The surface this binder covers on its target, a DUF2750 domain-containing protein from Bacillota, combines strands rich in aromatic and hydrophobic side chains with an acidic helical stretch and a few loop residues. The binder is a nanobody of 126 residues. All structures and effects on binding described here are computed estimates, and none has been tested by experiment.

Target sequence: MRRYAYLKEPIKTNKKDYIYKIMLYQTKKDGVYLFMYCKKDAVQCSFDYWYKTVEDVYEDWNDLVNEKGWISIDDPLPYCQHDAFLPIRVKGRDIGEPQWGKLEILENGKWKEYISD

Starting design: EVQLVESGGGLVQPGGSLRLSCAASGFTFSSYDMSWVRQAPGKGLEWIGRIKNSGGTNYNPSLKSLVTISRDNSKNTLYLQMNSLRAEDTATYYCARLKKGARPYGELGESPYDYWGQGTTVTVSS

In silico complex, binder last:
Amino acid sequence: MRRYAYLKEPIKTNKKDYIYKIMLYQTKKDGVYLFMYCKKDAVQCSFDYWYKTVEDVYEDWNDLVNEKGWISIDDPLPYCQHDAFLPIRVKGRDIGEPQWGKLEILENGKWKEYISD
Amino acid sequence: EVQLVESGGGLVQPGGSLRLSCAASGFTFSSYDMSWVRQAPGKGLEWIGRIKNSGGTNYNPSLKSLVTISRDNSKNTLYLQMNSLRAEDTATYYCARLKKGARPYGELGESPYDYWGQGTTVTVSS
Repeated sequence: MRRYAYLKEPIKTNKKDYIYKIMLYQTKKDGVYLFMYCKKDAVQCSFDYWYKTVEDVYEDWNDLVNEKGWISIDDPLPYCQHDAFLPIRVKGRDIGEPQWGKLEILENGKWKEYISD
Repeated sequence: EVQLVESGGGLVQPGGSLRLSCAASGFTFSSYDMSWVRQAPGKGLEWIGRIKNSGGTNYNPSLKSLVTISRDNSKNTLYLQMNSLRAEDTATYYCARLKKGARPYGELGESPYDYWGQGTTVTVSS
């Protein structure tokens, strides 16, 4: 299960970046990942945390989320990056032969080369 | 005077376990969030996790299967339990106190921690 939210105010990090949006990803058996994004239109996160429960995420973040609240997003497709807002995967990961650094995106039923910004 | 003193480091074999302690004094320990941070030789700082004054935790996802952070407010002590240790876990381990109201992501472009311990060294070697 995934939900994302924009923050009321950007949050400055120790690295001079700002966090604009977050996404929680609740796994079935492995707790909850929180992804943090340094651009409003970012596809993949810049930072991540792990929590035992979704309630622990809400305790930390609910007071920082904007008036639109948390917005549901589909779970990642098999082998797709869990932090991504688009269906992207590492090339070859679906057959157990990952080519690290090479990404593909699913468009119109076909996997195509993806180059991130 | 605020003091944080880590202990429990030493030499451990791969696959072993170790519990580190951080003794706190000079402040109301139960009112502060605390973190563990480590530094491998020749490397930068790596955040391990945070425990809130209430006991809630969050972790670096890459370390979540290795570590458990706990606290005993009655003893003013923070703990780091480490299991299934590997050579890459060789590092100096620090406890640190978060500034009140600070979040681990750094609110103002400064370090979120106002006090650090001296560190305790863990060496994982066969």

Numbering is sequential along each chain and follows no antibody scheme. In the starting model, the binder's CDR2 meets the acidic helix through Arg50 and Lys52, while its Tyr59 pairs backbone to backbone with target Trp50. Framework residues Trp47, Pro61 and Lys64 rest against the target's aromatic residues, and CDR3 makes contact through Arg103 and Tyr105. Every change below is made in the binder.

Q: Can you tell me whether Tyr105 to Ser improves or worsens binding to the target?

A: It greatly worsens predicted binding. In CDR3, Tyr105 lies against target Ile11 and Trp61 and makes a backbone hydrogen bond to target Tyr49. The variant cannot be placed reliably on the target, probably because a small, polar serine cannot cover that hydrophobic patch.

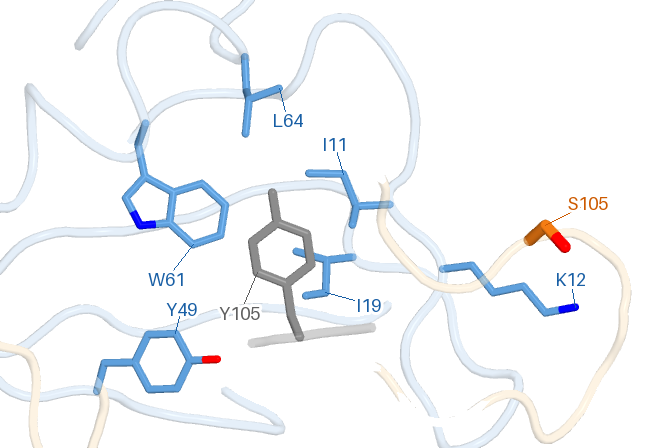
Tyr105 to Ser is shown with the old side chain in gray, the new one in orange, and target residues including Ile11, Tyr49 and Trp61 in blue. In every panel, a dashed line is a polar contact in that particular model; the discussion ignores those that don't recur across predictions.

Q: Give me a call on Lys52 to Arg together with Tyr105 to Asp: keep, cut, or indifferent?

A: Cut; modelled binding is far worse. Lys52 forms salt bridges with target Glu59 and Asp60, and Tyr105 covers nonpolar surface where a charged aspartate should fit poorly. No dependable complex emerges, and this variant alone cannot divide the blame between the changes.

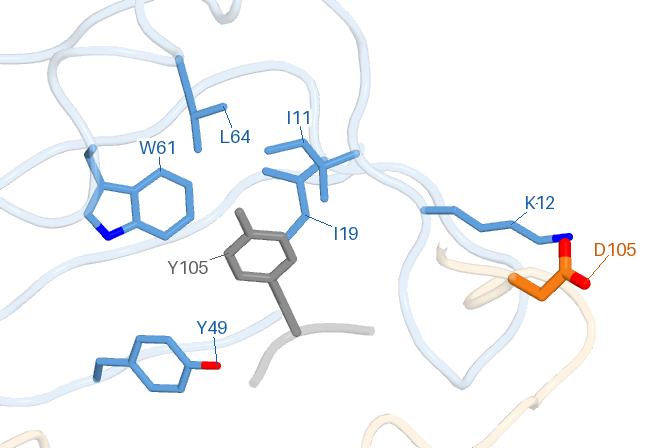
Tyr105 to Asp is shown with target Ile11, Tyr49 and Trp61.

Q: Would Ser111 to Arg be a step backward for this binder?

A: Yes, predicted binding worsens sharply. Ser111, in CDR3, has no lasting contact with the target, yet the arginine variant has no clear binding position. The contacts do not explain the loss, though a bulky, charged side chain might disturb the loop.

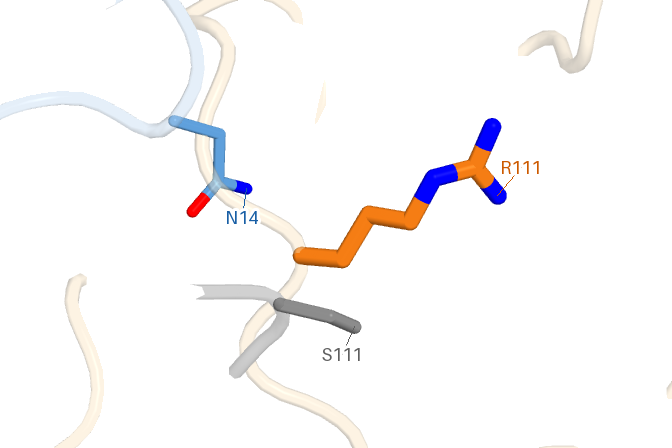
Ser111 to Arg is shown with target Asn14.

Q: Does Pro104 to Leu, paired with Tyr105 to Ala, improve or worsen binding?

A: It worsens predicted binding. Pro104 only grazes target Tyr49 but may stiffen CDR3, and alanine removes the neighboring ring that meets target Ile11 and Trp61. Either loss could matter, and the new contacts are uncertain.

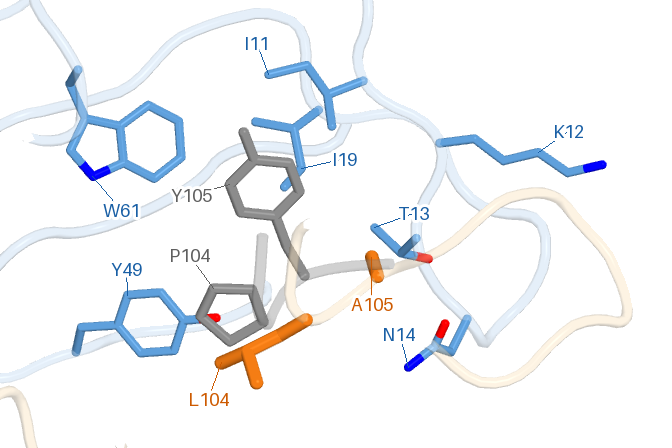
Pro104 to Leu and Tyr105 to Ala appear with target Ile11, Tyr49 and Trp61.

Q: What is your call on Ser54 to Ala: keep, cut, or indifferent?

A: Cut; binding is expected to worsen. Ser54, in CDR2, just brushes target Glu59. Its hydroxyl may suit that acidic edge better than a plain methyl group does, but the contact is slight and the variant's placement is unresolved.

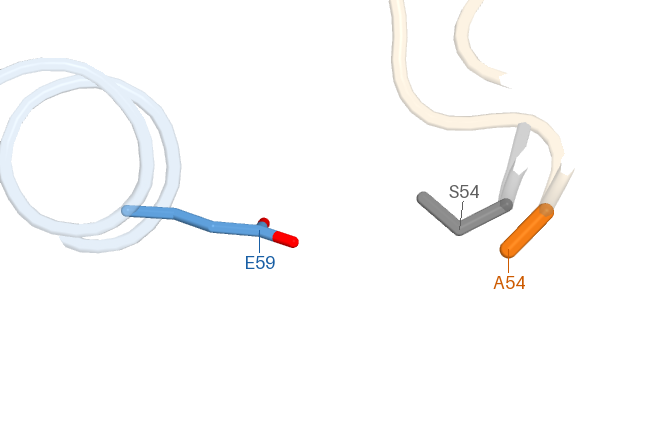
Ser54 to Ala is shown with target Glu59.

Q: Would Leu108 to Lys be a step backward?

A: Yes, computed binding worsens. Leu108, in CDR3, holds no consistent contact in the starting design, and the lysine variant settles into no reliable position. The change trades a hydrophobic side chain for a positive charge, but no lost contact accounts for the result.

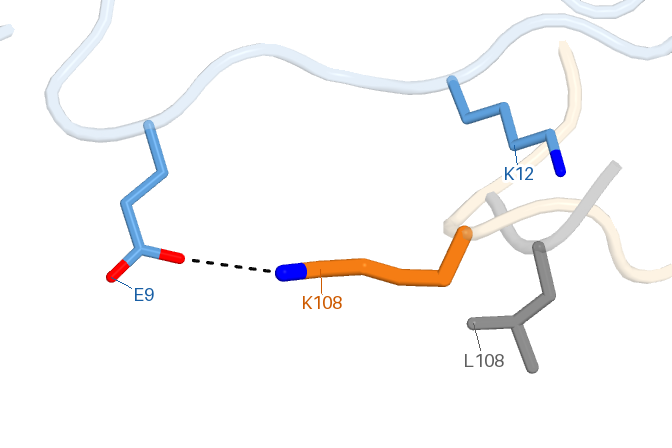
Leu108 to Lys appears with target Glu9 and Lys12.

Q: Can you tell me whether Asn58 to Ile plus Leu108 to Asp improves or worsens binding?

A: The pair worsens it in the model. Asn58, in CDR2, rests against target Tyr51, and isoleucine replaces its polar amide with a branched hydrocarbon. Aspartate meanwhile adds charge at a position with no steady partner. With the complex uncertain, neither change can be singled out.

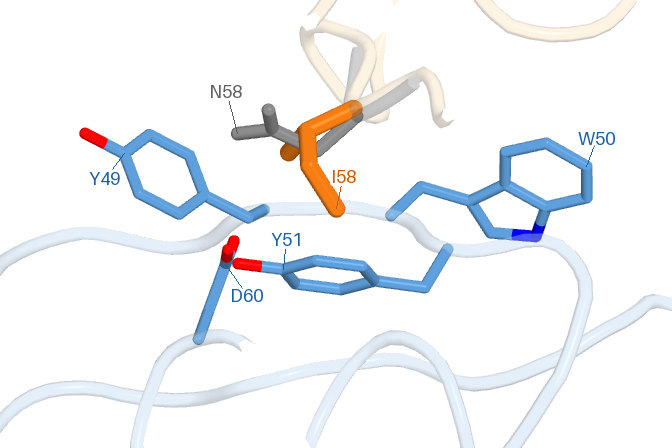
Asn58 to Ile is shown with target Tyr49, Trp50, Tyr51 and Asp60.

Q: Give me a call on Tyr105 to Gln: keep, cut, or indifferent?

A: Cut; predicted binding worsens. Glutamine has some of tyrosine's reach but lacks its broad aromatic face, which probably makes it a poorer partner for target Ile11 and Trp61. The model gives no trustworthy picture of its contacts.

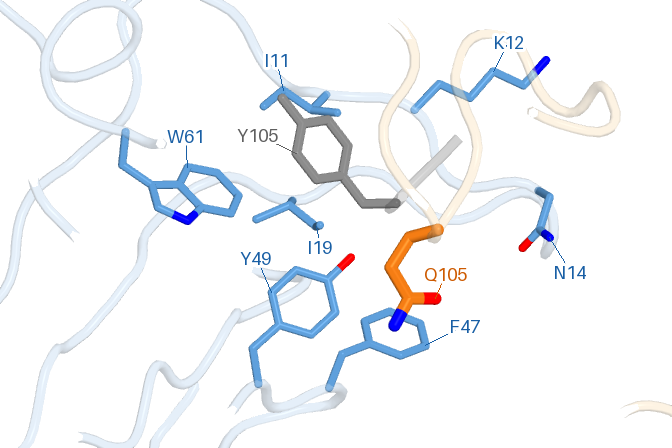
Tyr105 to Gln appears with target Ile11, Phe47, Tyr49 and Trp61.

Q: Would Tyr105 to Glu set this binder back?

A: Yes, modelled binding is much worse, and no convincing complex results. Glutamate would bring a negative charge to the spot where the ring meets target Ile11 and Trp61, and shielding that charge from water is likely to be costly.

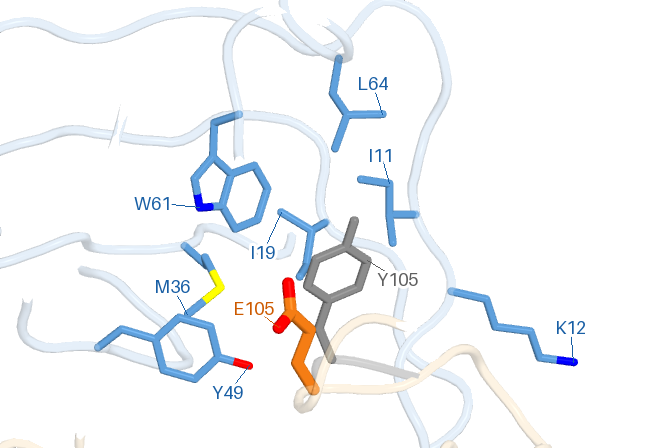
Tyr105 to Glu is shown with target Ile11, Met36, Tyr49 and Trp61.

Q: Does Lys52 to Arg on its own improve or worsen binding?

A: It worsens predicted binding by a wide margin. Arginine keeps the positive charge, yet the variant has no well-defined place on the target. The salt bridges to target Glu59 and Asp60 may depend on lysine's compact tip, which arginine's longer, flatter end cannot mimic.

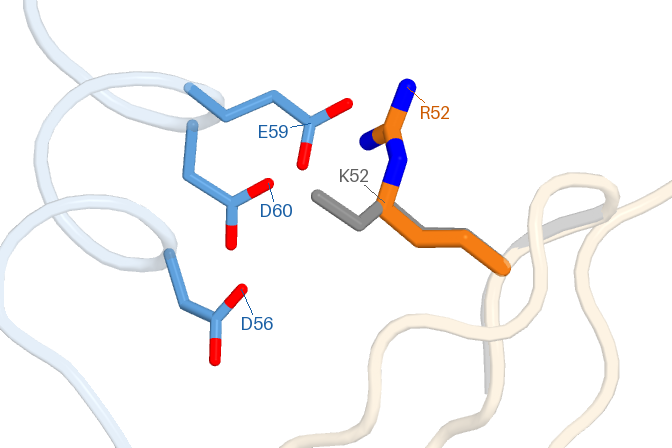
Lys52 to Arg appears with target Asp56, Glu59 and Asp60.

Q: What is your call on Gly56 to Ser: keep, cut, or indifferent?

A: Keep; predicted binding improves. Gly56, in CDR2, has no stable contact, whereas serine forms hydrogen bonds with target Asp56 and Glu59. A small hydroxyl donor seems well matched to these carboxylates on the helix. This variant replaces the starting design as the best design so far.

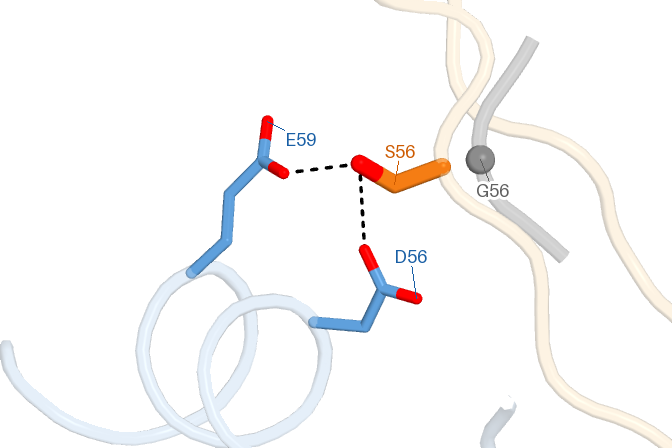
Gly56 to Ser is shown with target Asp56 and Glu59.

Q: With Ser56 in place, would Tyr105 to His be a step backward?

A: Yes, binding is computed to worsen. In the best design so far, Tyr105 lies against target Ile11, while the histidine variant cannot be positioned with confidence. Histidine is aromatic but smaller and more polar, so a ring alone appears insufficient.

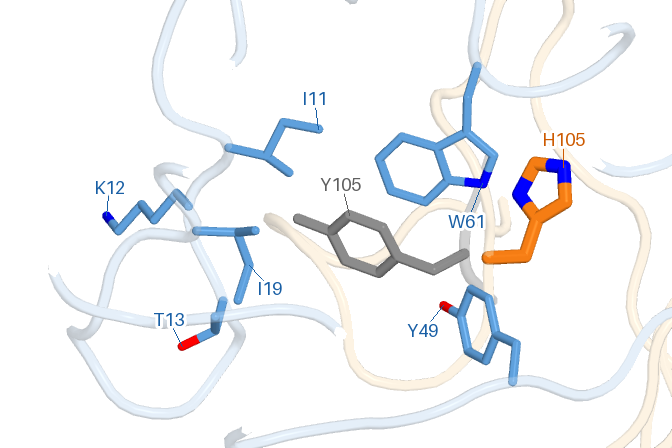
Tyr105 to His appears with target Ile11, Tyr49 and Trp61.

Q: Can you tell me whether Arg50 to Lys with Gly106 to Tyr improves or worsens binding?

A: The pair severely worsens predicted binding. Arg50 forms a salt bridge with target Asp60, and Gly106, in CDR3, makes a backbone hydrogen bond to target Tyr49. Lysine may fall short of its partner, or tyrosine may crowd the loop. The variant yields no reliable structure, and the effects cannot be separated.

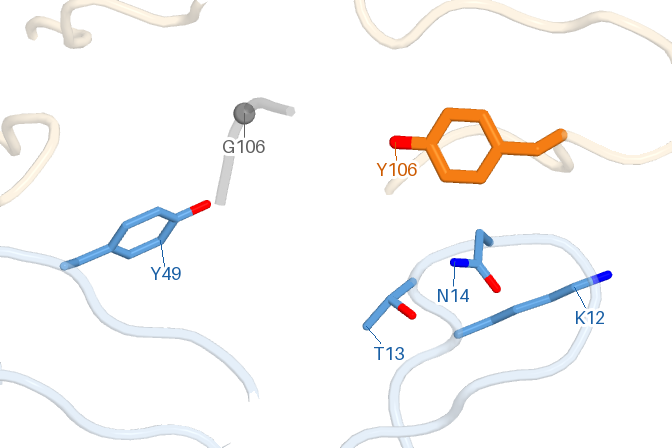
Gly106 to Tyr is shown with target Lys12, Thr13, Asn14 and Tyr49.

Q: Give me a call on Thr57 to Ala: keep, cut, or indifferent?

A: Keep; modelled binding improves. Thr57, in CDR2, lightly touches target Tyr51, Lys52 and Asp56, and alanine retains only the glancing contact with Tyr51. No new interaction explains the gain, though a smaller side chain may let the loop settle more easily. Ala57 joins Ser56 in the best design so far.

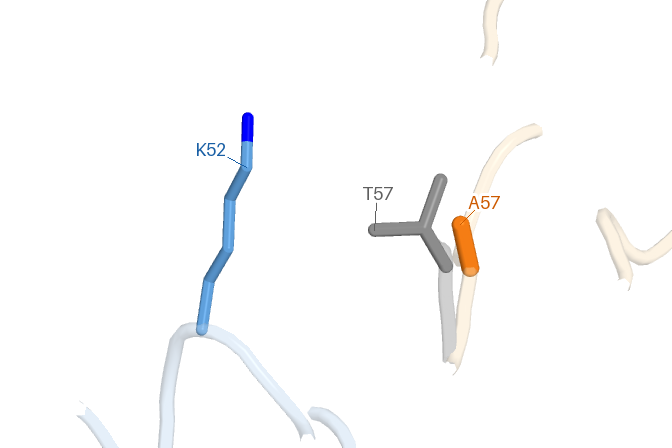
Thr57 to Ala appears with target Lys52.

Q: Would Tyr105 to Asn be a step backward from that design?

A: Yes, predicted binding falls steeply. Tyr105 still rests on target Ile11 before the change, and afterward the binder's position is uncertain. A short, polar amide probably cannot replace the ring's nonpolar surface.

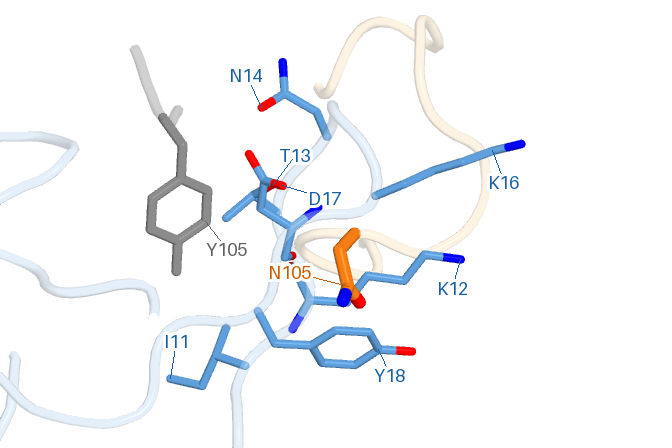
Tyr105 to Asn is shown with target Ile11, Lys12, Thr13 and Asn14.

Q: Does Glu107 to Asn together with Gly109 to Glu improve or worsen binding?

A: It greatly improves predicted binding, and both changes are kept. Beforehand, these CDR3 positions only skim target Asn14. Now Asn107 lies against target Tyr49 and hydrogen bonds to it, while Glu109 makes a backbone hydrogen bond to target Asn14. The binder's Leu108 also gains a backbone hydrogen bond to that asparagine, and its Pro104 loses one to target Tyr49. The pattern suggests that the loop reseats itself, although neither change can be credited alone.

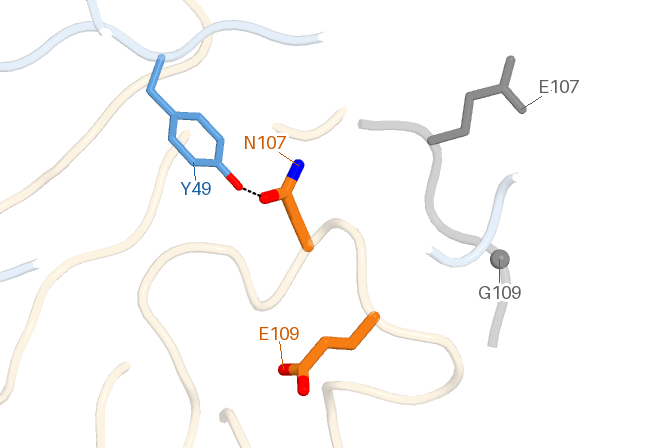
Glu107 to Asn and Gly109 to Glu appear with target Tyr49.

The best design overall carries Gly56 to Ser, Thr57 to Ala, Glu107 to Asn and Gly109 to Glu. It is predicted to bind far better than the start, and its interface is modelled with confidence.

Final design: EVQLVESGGGLVQPGGSLRLSCAASGFTFSSYDMSWVRQAPGKGLEWIGRIKNSGSANYNPSLKSLVTISRDNSKNTLYLQMNSLRAEDTATYYCARLKKGARPYGNLEESPYDYWGQGTTVTVSS

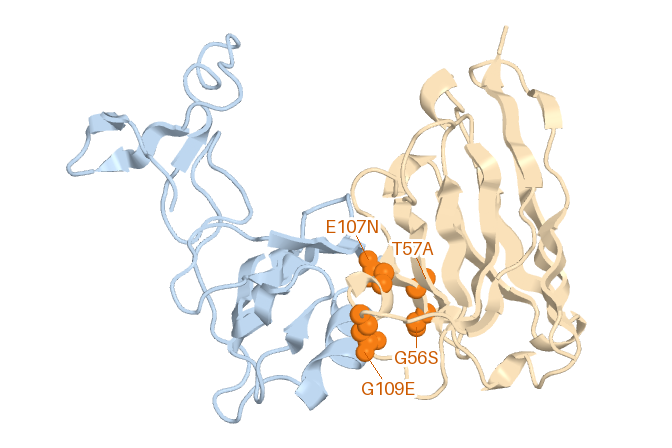
The whole final complex shows the target in pale blue, the binder in pale orange, and the side chains that differ from the start as orange spheres.

Along the target's acidic helix, the predictions favor positive charges and a small hydrogen bond donor from CDR2. Arg50 pairs with target Asp60, Lys52 with target Glu59 and Asp60, and Ser56 with target Asp56 and Glu59. Nearby in the binder, serine is preferred to alanine at position 54, and alanine to threonine at 57.

On the target's strands, the favored design combines close packing with hydrogen bonds. Binder Asn58 bonds to target Tyr51, and binder Tyr59 pairs with the backbone of target Trp50. Framework Trp47, Pro61 and Lys64 together cover target Tyr33, Asp48, Tyr49 and Trp50, though no variant tests these framework positions or Tyr59.

In CDR3, the predictions favor the large aromatic Tyr105 against target Ile11 and Trp61, with Arg103 and Pro104 resting on the helix around target Leu64. They also favor Asn107 and Glu109 as a pair, in a loop that engages target Tyr49 and Asn14 and lays the hydrophobic Leu108 on target Met36 and Phe47.

The binder changes to avoid, by these predictions, are smaller polar or acidic replacements for Tyr105, arginine at 52 or 111, and lysine at 108. Lysine at 50, isoleucine at 58, leucine at 104 and tyrosine at 106 are suspect, but appear only alongside other changes. Even where charge is preserved, the modelled interface seems to need a side chain of matching size and shape.